The target is an ESAT-6-like protein from Eubacteriales. Its binding site is a helical surface, rich in charged and polar side chains, with a small hydrophobic patch.

Target sequence: MNIKVDLTQLGETIKVYDTAVNDIKTAFSDLDSAINTLKSTDWKSGASRQYFSTYDDSWKQNMIRQQEILEHLKSCLEYARTEYEAVYGKVNTLGQNI

Starting antibody Fv: VH: QVQLQQSDAELVKPGASVKISCKASGYTFVFNEMHWVKQKPEQGLEWIGYINPLNGNTKYNEKFKGKATLTADKSSSTAYMQLNSLTSEDSAVYFCKMHNGRYWGQGTTLTVSS VL: DIVMTQSQKFMSTSLGNRVSVTCKASQNIIKKLAWFQQKPGQSPKTLIYSASNRRSGVPDRFTGSGSGTDFTLTINNVQSEDLAEYFCQQDYWPPLTFGGGTKLEIK

Backbone model:
């Protein structure tokens, strides 16, 4: 069985993943800033209180959890690349000594 | 309103260390990496590194590894940069900024002088 | 490292004119580029992020364009308060490097 690992393509995939994670985090930050701006306005009603409570207690907490997951998955990809690079280096070193 | 309030200017002797603070308000601190930037007079801007306040992870420009140490305190929404073994080459204005450069702190001037 | 080049260090123009500040990346950074304005004695201000997205509160006369390696900040109807230095920065891959800056002078 041939296992094909393209370390260059894995590195590029990690860059694309990192870029996408940063875009998602930027969107979360932009939304949070917009909500905070809206909280500072004179929109004070039963509807606005429920909206801000739902955001603070649900949506905001979900966004924090999503960021934790995304950062963890990124770390997993970086770890995998490091392990493949170590194995590839060992194979090349052994072949050269023979 | 998003605000990044940095600590006051510092005058220090060579060989000392300094810790510059950046207090964030107006957004959820853990949603955004805090970046640090160096600017010397008549020179360009240099990226020092960032800290992710959610998990404490850091990334440094290789030029500043060993010089700068980035930390964050979630409870006070404050990021810190410690600069060690100061020399005259470290005299500069230092900025904190949010990721993607949306908001910048006002800058902290560091003067390293005998 | 990704090198960001602003080939013009100085530009001079008159009120009401259109001016274009250019920034070139040494490799494809897709649209991960920001533009900053810095007036003397002040901290930088973000004008444009993600190559073309204007930050809230930035006048419509500032527009960003480009992708890949070639980026442009266009200032239409230049005003006296636009006297500043303009920097680009890539936020695609660390180290997150800046351009050398372009100083805009108003005659």
């Amino acid at each position: 069985m041939n296992i094909k690992v393209d370390l260059t393509q894995l590195g590029e995939t990690i860059k694309v993943y990192d870029t996408a994670v940063n875009d998602i985090k930027t969107a979360f930050s932009d939304l949070d800033s917009a909500i905070n701006t809206l909280k500072s306005t004179d929109w004070k009603s039963g509807a606005s209180r429920q909206y801000f409570s739902t955001y603070d207690d649900s949506w905001k907490q979900n966004m924090i959890r999503q960021q934790e997951i995304l950062e963890h998955l990124k770390s997993c990809l970086e770890y995998a690349r490091t392990e493949y690079e170590a194995v590839y280096g060992k194979v090349n070193t052994l072949g050269q000594n023979i | 309103q998003v605000q990044l309030q940095q600590s006051d200017a510092e005058l220090v002797k060579p060989g000392a260390s300094v810790k510059i603070s950046c207090k964030a308000s107006g957004y959820t601190f853990v949603f955004n990496e805090m970046h640090w930037v160096k600017q010397k007079p008549e020179q360009g801007l240099e990226w020092i590194g960032y800290i992710n306040p959610l998990n404490g992870n850091t990334k440094y420009n290789e030029k500043f590894k060993g010089k700068a140490t980035l930390t964050a305190d979630k409870s006070s929404s404050t990021a810190y940069m410690q600069l060690n073994s100061l020399t005259s080459e470290d005299s500069a204005v230092y900025f904190c900024k949010m990721h993607n450069g949306r908001y910048w702190g006002q800058g902290t001037t560091l003067t390293v002088s005998s | 490292d990704i090198v960001m080049t602003q080939s013009q260090k100085f530009m001079s123009t008159s009120l009401g004119n259109r001016v274009s500040v250019t920034c070139k990346a040494s490799q494809n950074i897709i649209k991960k580029l920001a533009w900053f304005q810095q007036k003397p004695g002040q901290s930088p201000k973000t004008l444009i992020y993600s190559a073309s997205n204007r930050r809230s509160g930035v006048p419509d006369r500032f527009t960003g364009s480009g992708s890949g390696t070639d980026f442009t900040l266009t200032i239409n109807n230049v005003q006296s308060e636009d006297l500043a230095e303009y920097f680009c920065q890539q936020d695609y891959w660390p180290p997150l490097t800046f351009g050398g800056g372009t100083k805009l002078e108003i005659k």

All structures and binding effects described here are computed; none is measured. Numbering is sequential along each chain, with no antibody scheme. Binder residues are labelled heavy or light, and unlabelled residues are the target's. Each variant is made from and compared with the template, the best design so far.

We begin with heavy F31L in CDR-H1, where the phenylalanine lies against F28, D32, M63, I64 and Q67. The variant ranks about the same, so the template stays. Leucine keeps only D32 and I64, suggesting that the ring's wider reach is dispensable.

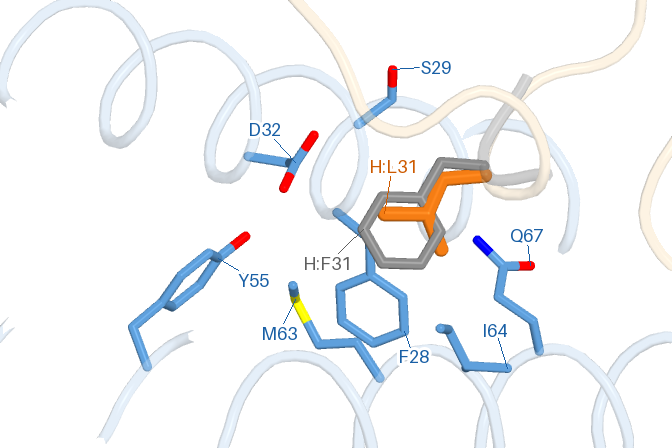
Heavy F31L near F28, D32, M63 and I64, with the old side chain gray, the new one orange and target residues blue. These views use one predicted model apiece and draw its polar contacts as dashes; the text counts only contacts that most of the models share.

Heavy N100T replaces a CDR-H3 asparagine that hydrogen-bonds to T26. Predicted stability is essentially unchanged, and the swap is left behind. Threonine rests against T26 and bonds to S29, apparently an even trade.

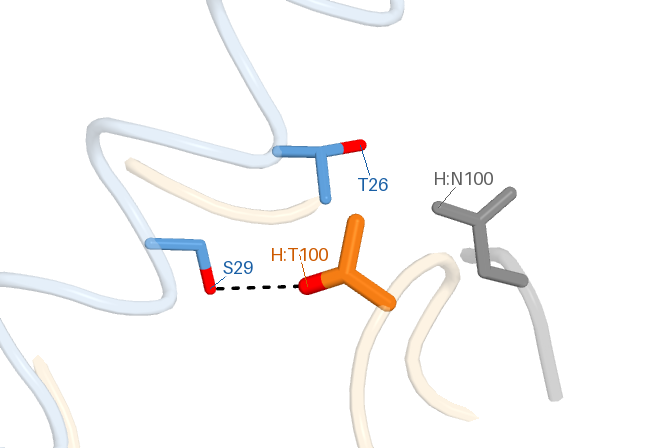
Heavy N100T beside T26 and S29, with the old binder laid onto the new pose.

Heavy F31W enlarges the ring that meets the patch of F28, M63 and I64. This variant ranks lower and is dropped. Tryptophan keeps that patch and Q67 but loses D32; its bulk may fit less comfortably.

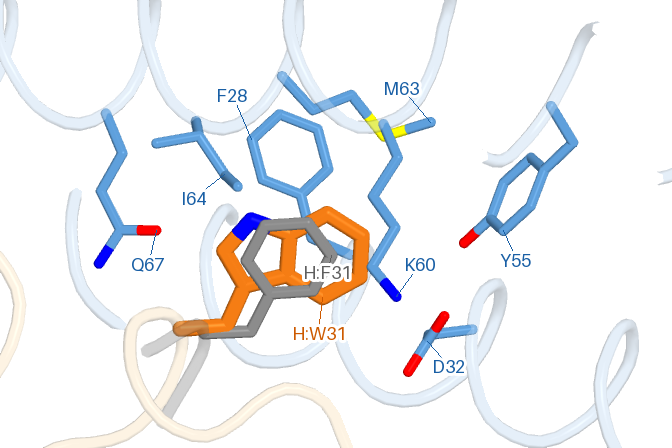
Heavy F31W among F28, D32, M63, I64 and Q67.

Heavy E33D shortens a CDR-H1 acid that forms a salt bridge with K25 but sits near the negative E71. The swap is predicted to stabilize the complex and enters the template. Aspartate holds K25 while standing clear of E71, which probably eases repulsion. Nearby, the heavy V30 backbone gains a hydrogen bond to Q67, while heavy F31 loses its contact there.

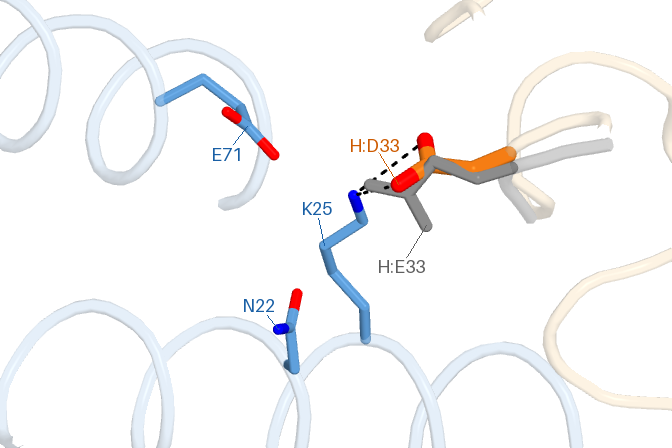
Heavy E33D with N22, K25 and E71.

Heavy F31D puts an acid in place of the ring, which now touches D32, K60, M63 and I64. By the model, the variant is far less likely to bind, and it is discarded. It cannot be placed reliably on the target, so its contacts are unknown. A negative charge beside D32 and a hydrophobic patch is plausibly costly.

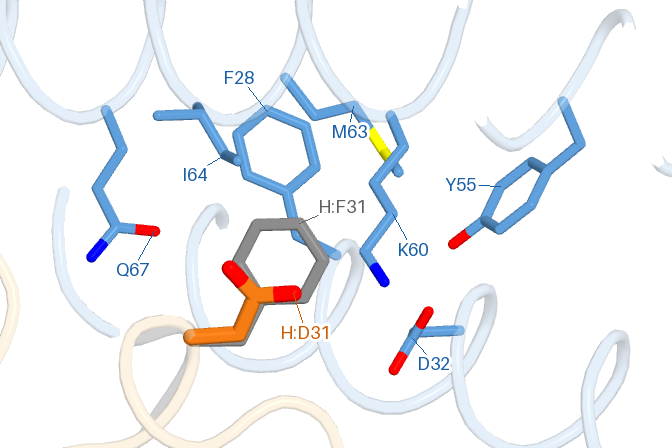
Heavy F31D laid onto the earlier pose, near F28, D32, M63 and I64.

Light K32R and light S50N come together. The CDR-L1 lysine touches T19 and pairs with D23, while the CDR-L2 serine has no lasting partner. The variant ranks higher and becomes the template. Arginine bridges to D18 and hydrogen-bonds to T19, and asparagine bonds to D23. The backbones of heavy G26 and heavy F31 gain bonds to N36 and Q67 respectively, and light Y49 meets T26. Engaging both acids may help, though neither swap can be credited alone.

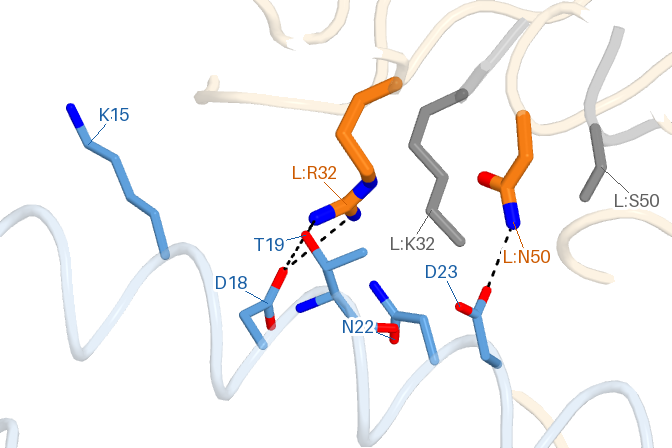
Light K32R and light S50N near D18, T19 and D23.

Heavy F31L is now paired with light W93Y. The phenylalanine spans F28, S29, D32, K60, M63 and I64, and the CDR-L3 tryptophan leans on K15. The ranking hardly moves, and neither swap is kept. Leucine retains F28, S29, D32 and the backbone bond to Q67, while tyrosine only grazes K15. New contacts, heavy Y27 with S33 and heavy M98 with S29, may offset the losses.

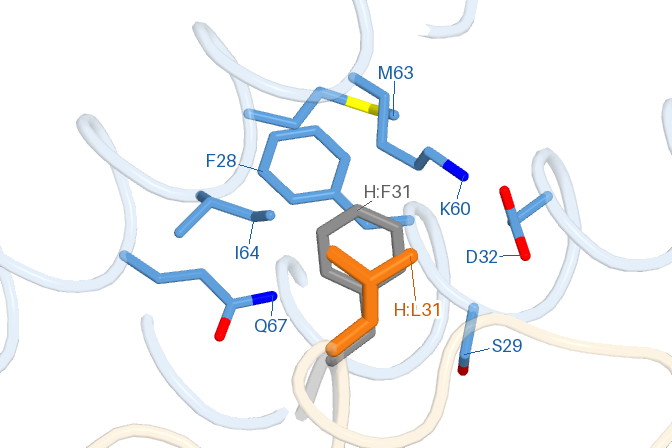
Heavy F31L with F28, S29, D32 and Q67.

Light Y92L replaces a CDR-L3 tyrosine that hydrogen-bonds to E12 and lies along K15. The model finds binding about equally likely, and the template stands. Leucine keeps only the K15 contact, so the E12 bond seems to add little. Heavy D33 also comes close to E71.

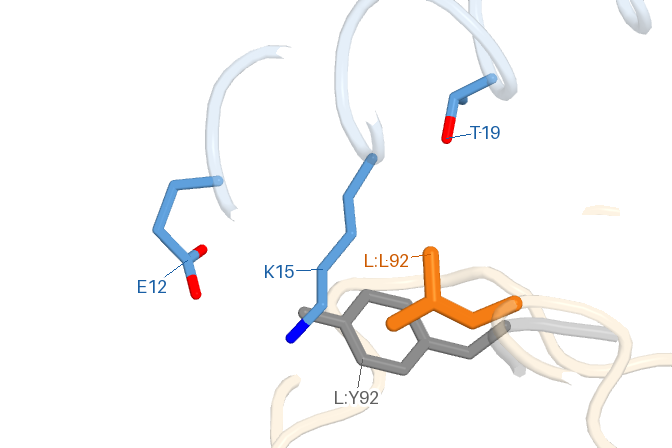
Light Y92L near E12, K15 and T19.

In CDR-H2, heavy L54K changes a leucine resting against Q67 and E68. The variant ranks level with the template and is set aside. Lysine still touches E68, bonds to Q67 and forms a salt bridge with E71, but it also approaches the positive K25. Attraction and repulsion may roughly cancel.

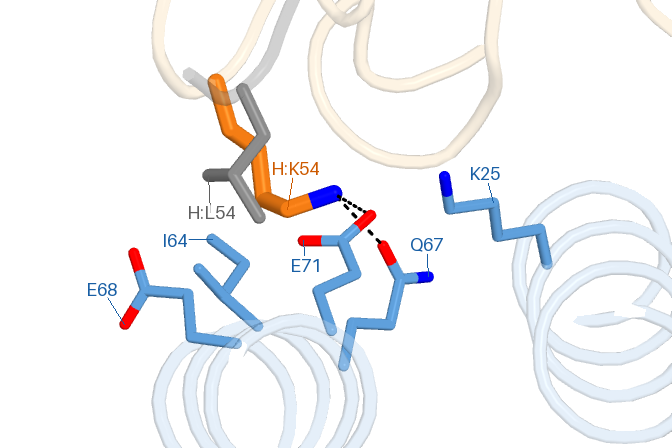
Heavy L54K among K25, Q67, E68 and E71.

Heavy G26N adds a side chain where the CDR-H1 backbone bonds to N36. No real change in stability is predicted, so glycine stays. The bond persists, as one might expect of a contact that needs no side chain, and heavy M98 picks up S29.

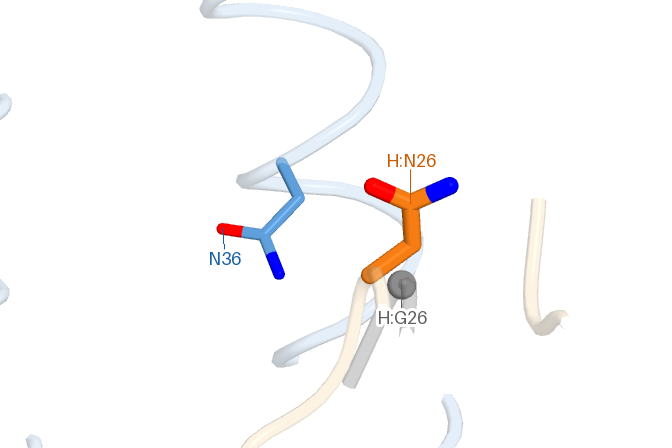
Heavy G26N beside N36.

Heavy V30P and light R55Q replace a valine touching I64 and a CDR-L2 arginine paired with D30. Together they are predicted to destabilize the complex greatly, and both are dropped. The proline backbone bonds to Q67, but the I64 contact and D30 bridge vanish. Also lost are the bonds from heavy F31 to Q67 and light R32 to T19, and the contact of light Y49 with T26. A constrained loop, the missing charge pair or both could be responsible.

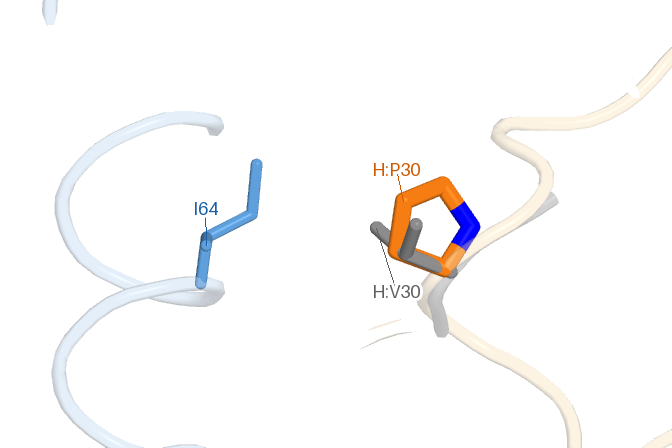
Heavy V30P beside I64.

The next variant combines heavy V30I, heavy D33E and light Y92F. In the template, the valine meets I64, the aspartate K25, and the tyrosine E12 and K15. The combination ranks far lower and is rejected. Isoleucine keeps I64, phenylalanine keeps only K15, and glutamate holds K25 but again approaches E71. Light R32 loses its T19 bond. Repulsion from the longer acid fits the earlier comparison at heavy position 33, though its share here is uncertain.

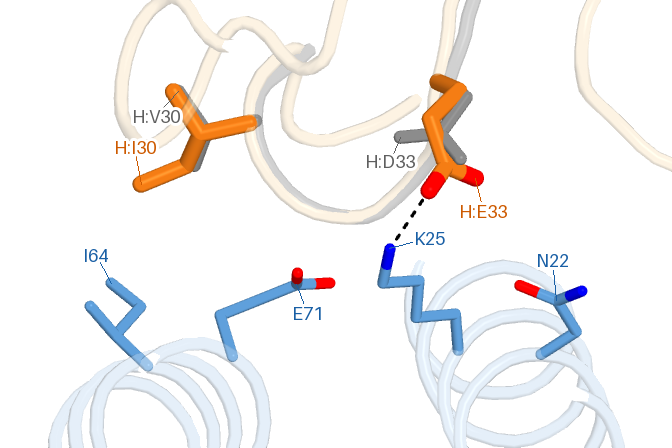
Heavy D33E and heavy V30I with K25, I64 and E71.

Consider heavy Y27L with light R55H and light Y92E. Heavy Y27 skims S29, D32, S33 and N36, light R55 pairs with D30, and light Y92 contacts E12 and K15. Binding is much less likely by the model, so the template holds. Glutamate bridges to K15, but leucine and histidine find no stable partners. The backbone bonds to N36 and Q67 disappear, as does the contact of heavy H99 with N22. The new bridge apparently cannot repay such widespread losses.

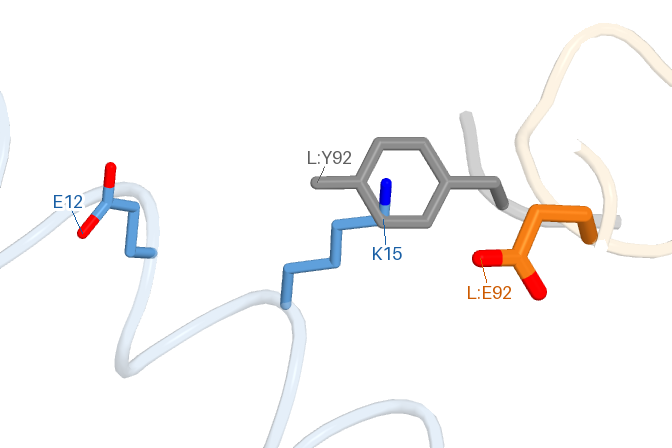
Light Y92E beside E12 and K15.

Another combination is heavy Y27E, heavy T28P and heavy L54V. The tyrosine brushes the helix around S33, the threonine hydrogen-bonds to D32 and K60, and the leucine touches Q67 and E68. This variant ranks far lower and is not retained. The binder shifts, leaving glutamate without a consistent contact, proline against S29 and valine against E68. Bonds to N36, Q67 and T19 go, although heavy R102 gains a bridge to D30. Proline lacks both threonine's hydroxyl and its backbone NH, a plausible but unisolated cause.

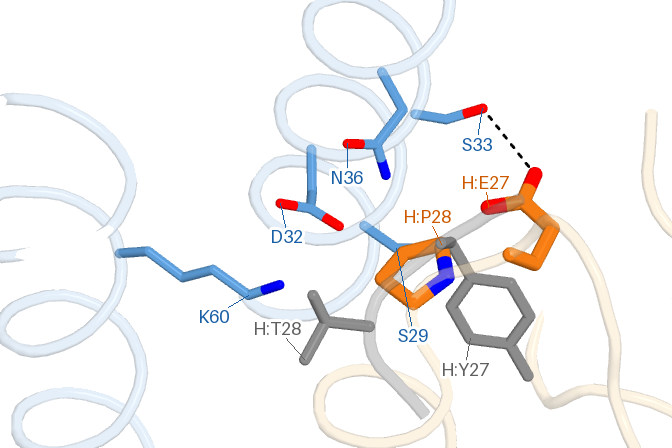
Heavy T28P and heavy Y27E near S29, D32, N36 and K60.

Heavy F31L and heavy L54K return with light L96Y. The phenylalanine covers the hydrophobic patch, heavy L54 meets Q67 and E68, and light L96 in CDR-L3 has no regular target contact. The trio is predicted to stabilize the complex and joins the template. Heavy L31 touches F28, S29 and D32, heavy K54 bonds to Q67 and pairs with E71 near K25, and light Y96 just reaches D18 and N22. Heavy D33 presses against K25 but nears E71, and the heavy H99 backbone replaces heavy N100 in bonding to T26. Light R32 loses its T19 bond, and light Y49 leaves T26. Both heavy swaps were neutral alone and the tyrosine is untested alone, so the contacts do not clearly explain the gain.

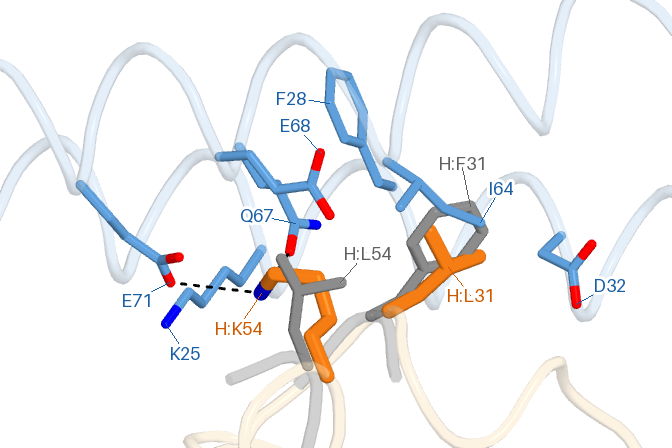
Heavy F31L and heavy L54K with K25, F28, D32, Q67 and E71.

Heavy K54N, heavy H99T and light R32A alter the lysine paired with E71, the histidine contacting N22 and T26, and the arginine that now touches T19 and bridges to D23. The model makes this variant less likely to bind, and it is not adopted. Asparagine bonds to E68, threonine keeps only N22, and alanine scarcely reaches T19. Losing both salt bridges probably outweighs new bonds from heavy N100 to D23 and the light Y92 backbone to T19.

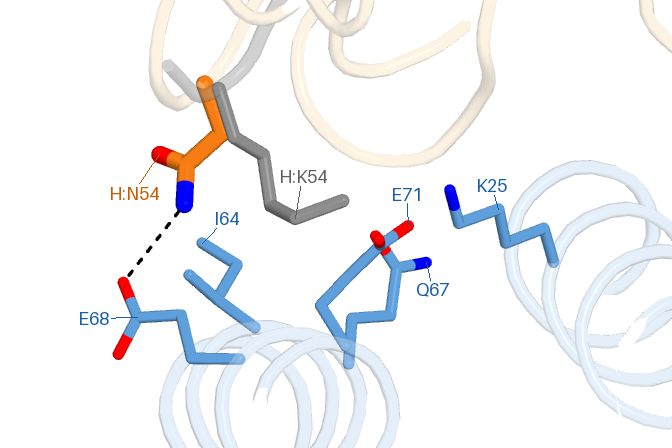
Heavy K54N near K25, Q67, E68 and E71.

The best design therefore carries heavy F31L, E33D and L54K with light K32R, S50N and L96Y. It ranks far higher than the start, and its interface is predicted with confidence.

Final sequence: VH: QVQLQQSDAELVKPGASVKISCKASGYTFVLNDMHWVKQKPEQGLEWIGYINPKNGNTKYNEKFKGKATLTADKSSSTAYMQLNSLTSEDSAVYFCKMHNGRYWGQGTTLTVSS VL: DIVMTQSQKFMSTSLGNRVSVTCKASQNIIKRLAWFQQKPGQSPKTLIYNASNRRSGVPDRFTGSGSGTDFTLTINNVQSEDLAEYFCQQDYWPPYTFGGGTKLEIK

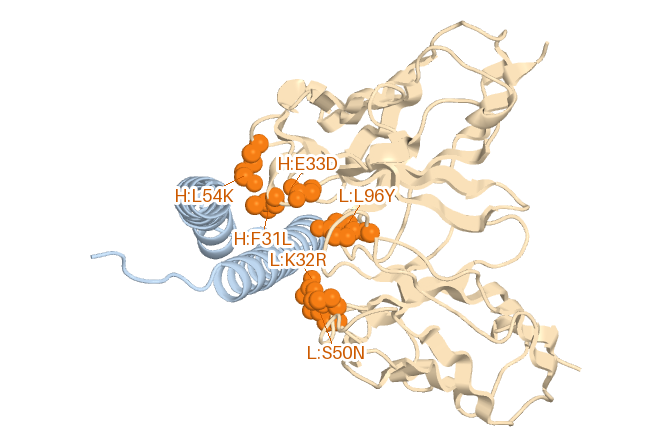
The final complex, with the target pale blue, the binder pale orange and side chains that differ from the start as orange spheres.

Against this target, the predictions favor a CDR-H1 with threonine at heavy 28 for D32 and K60, valine at heavy 30 for I64, leucine or phenylalanine at heavy 31 beside F28, and a short acid at heavy 33 for K25. Around it they favor partners for the target's acids: light R32 and light N50 near D18 and D23, light R55 at D30 and, in combination with heavy L31 and light Y96, heavy K54 at E71. Light positions 92 and 93 cover K15 and tolerate some other bulky, uncharged side chains. The predictions disfavor tryptophan and especially aspartate at heavy 31, and glutamate at heavy 33. Prolines at heavy 28 or 30 and removal of the interface's positive charges also look costly, though that evidence comes only from combined swaps.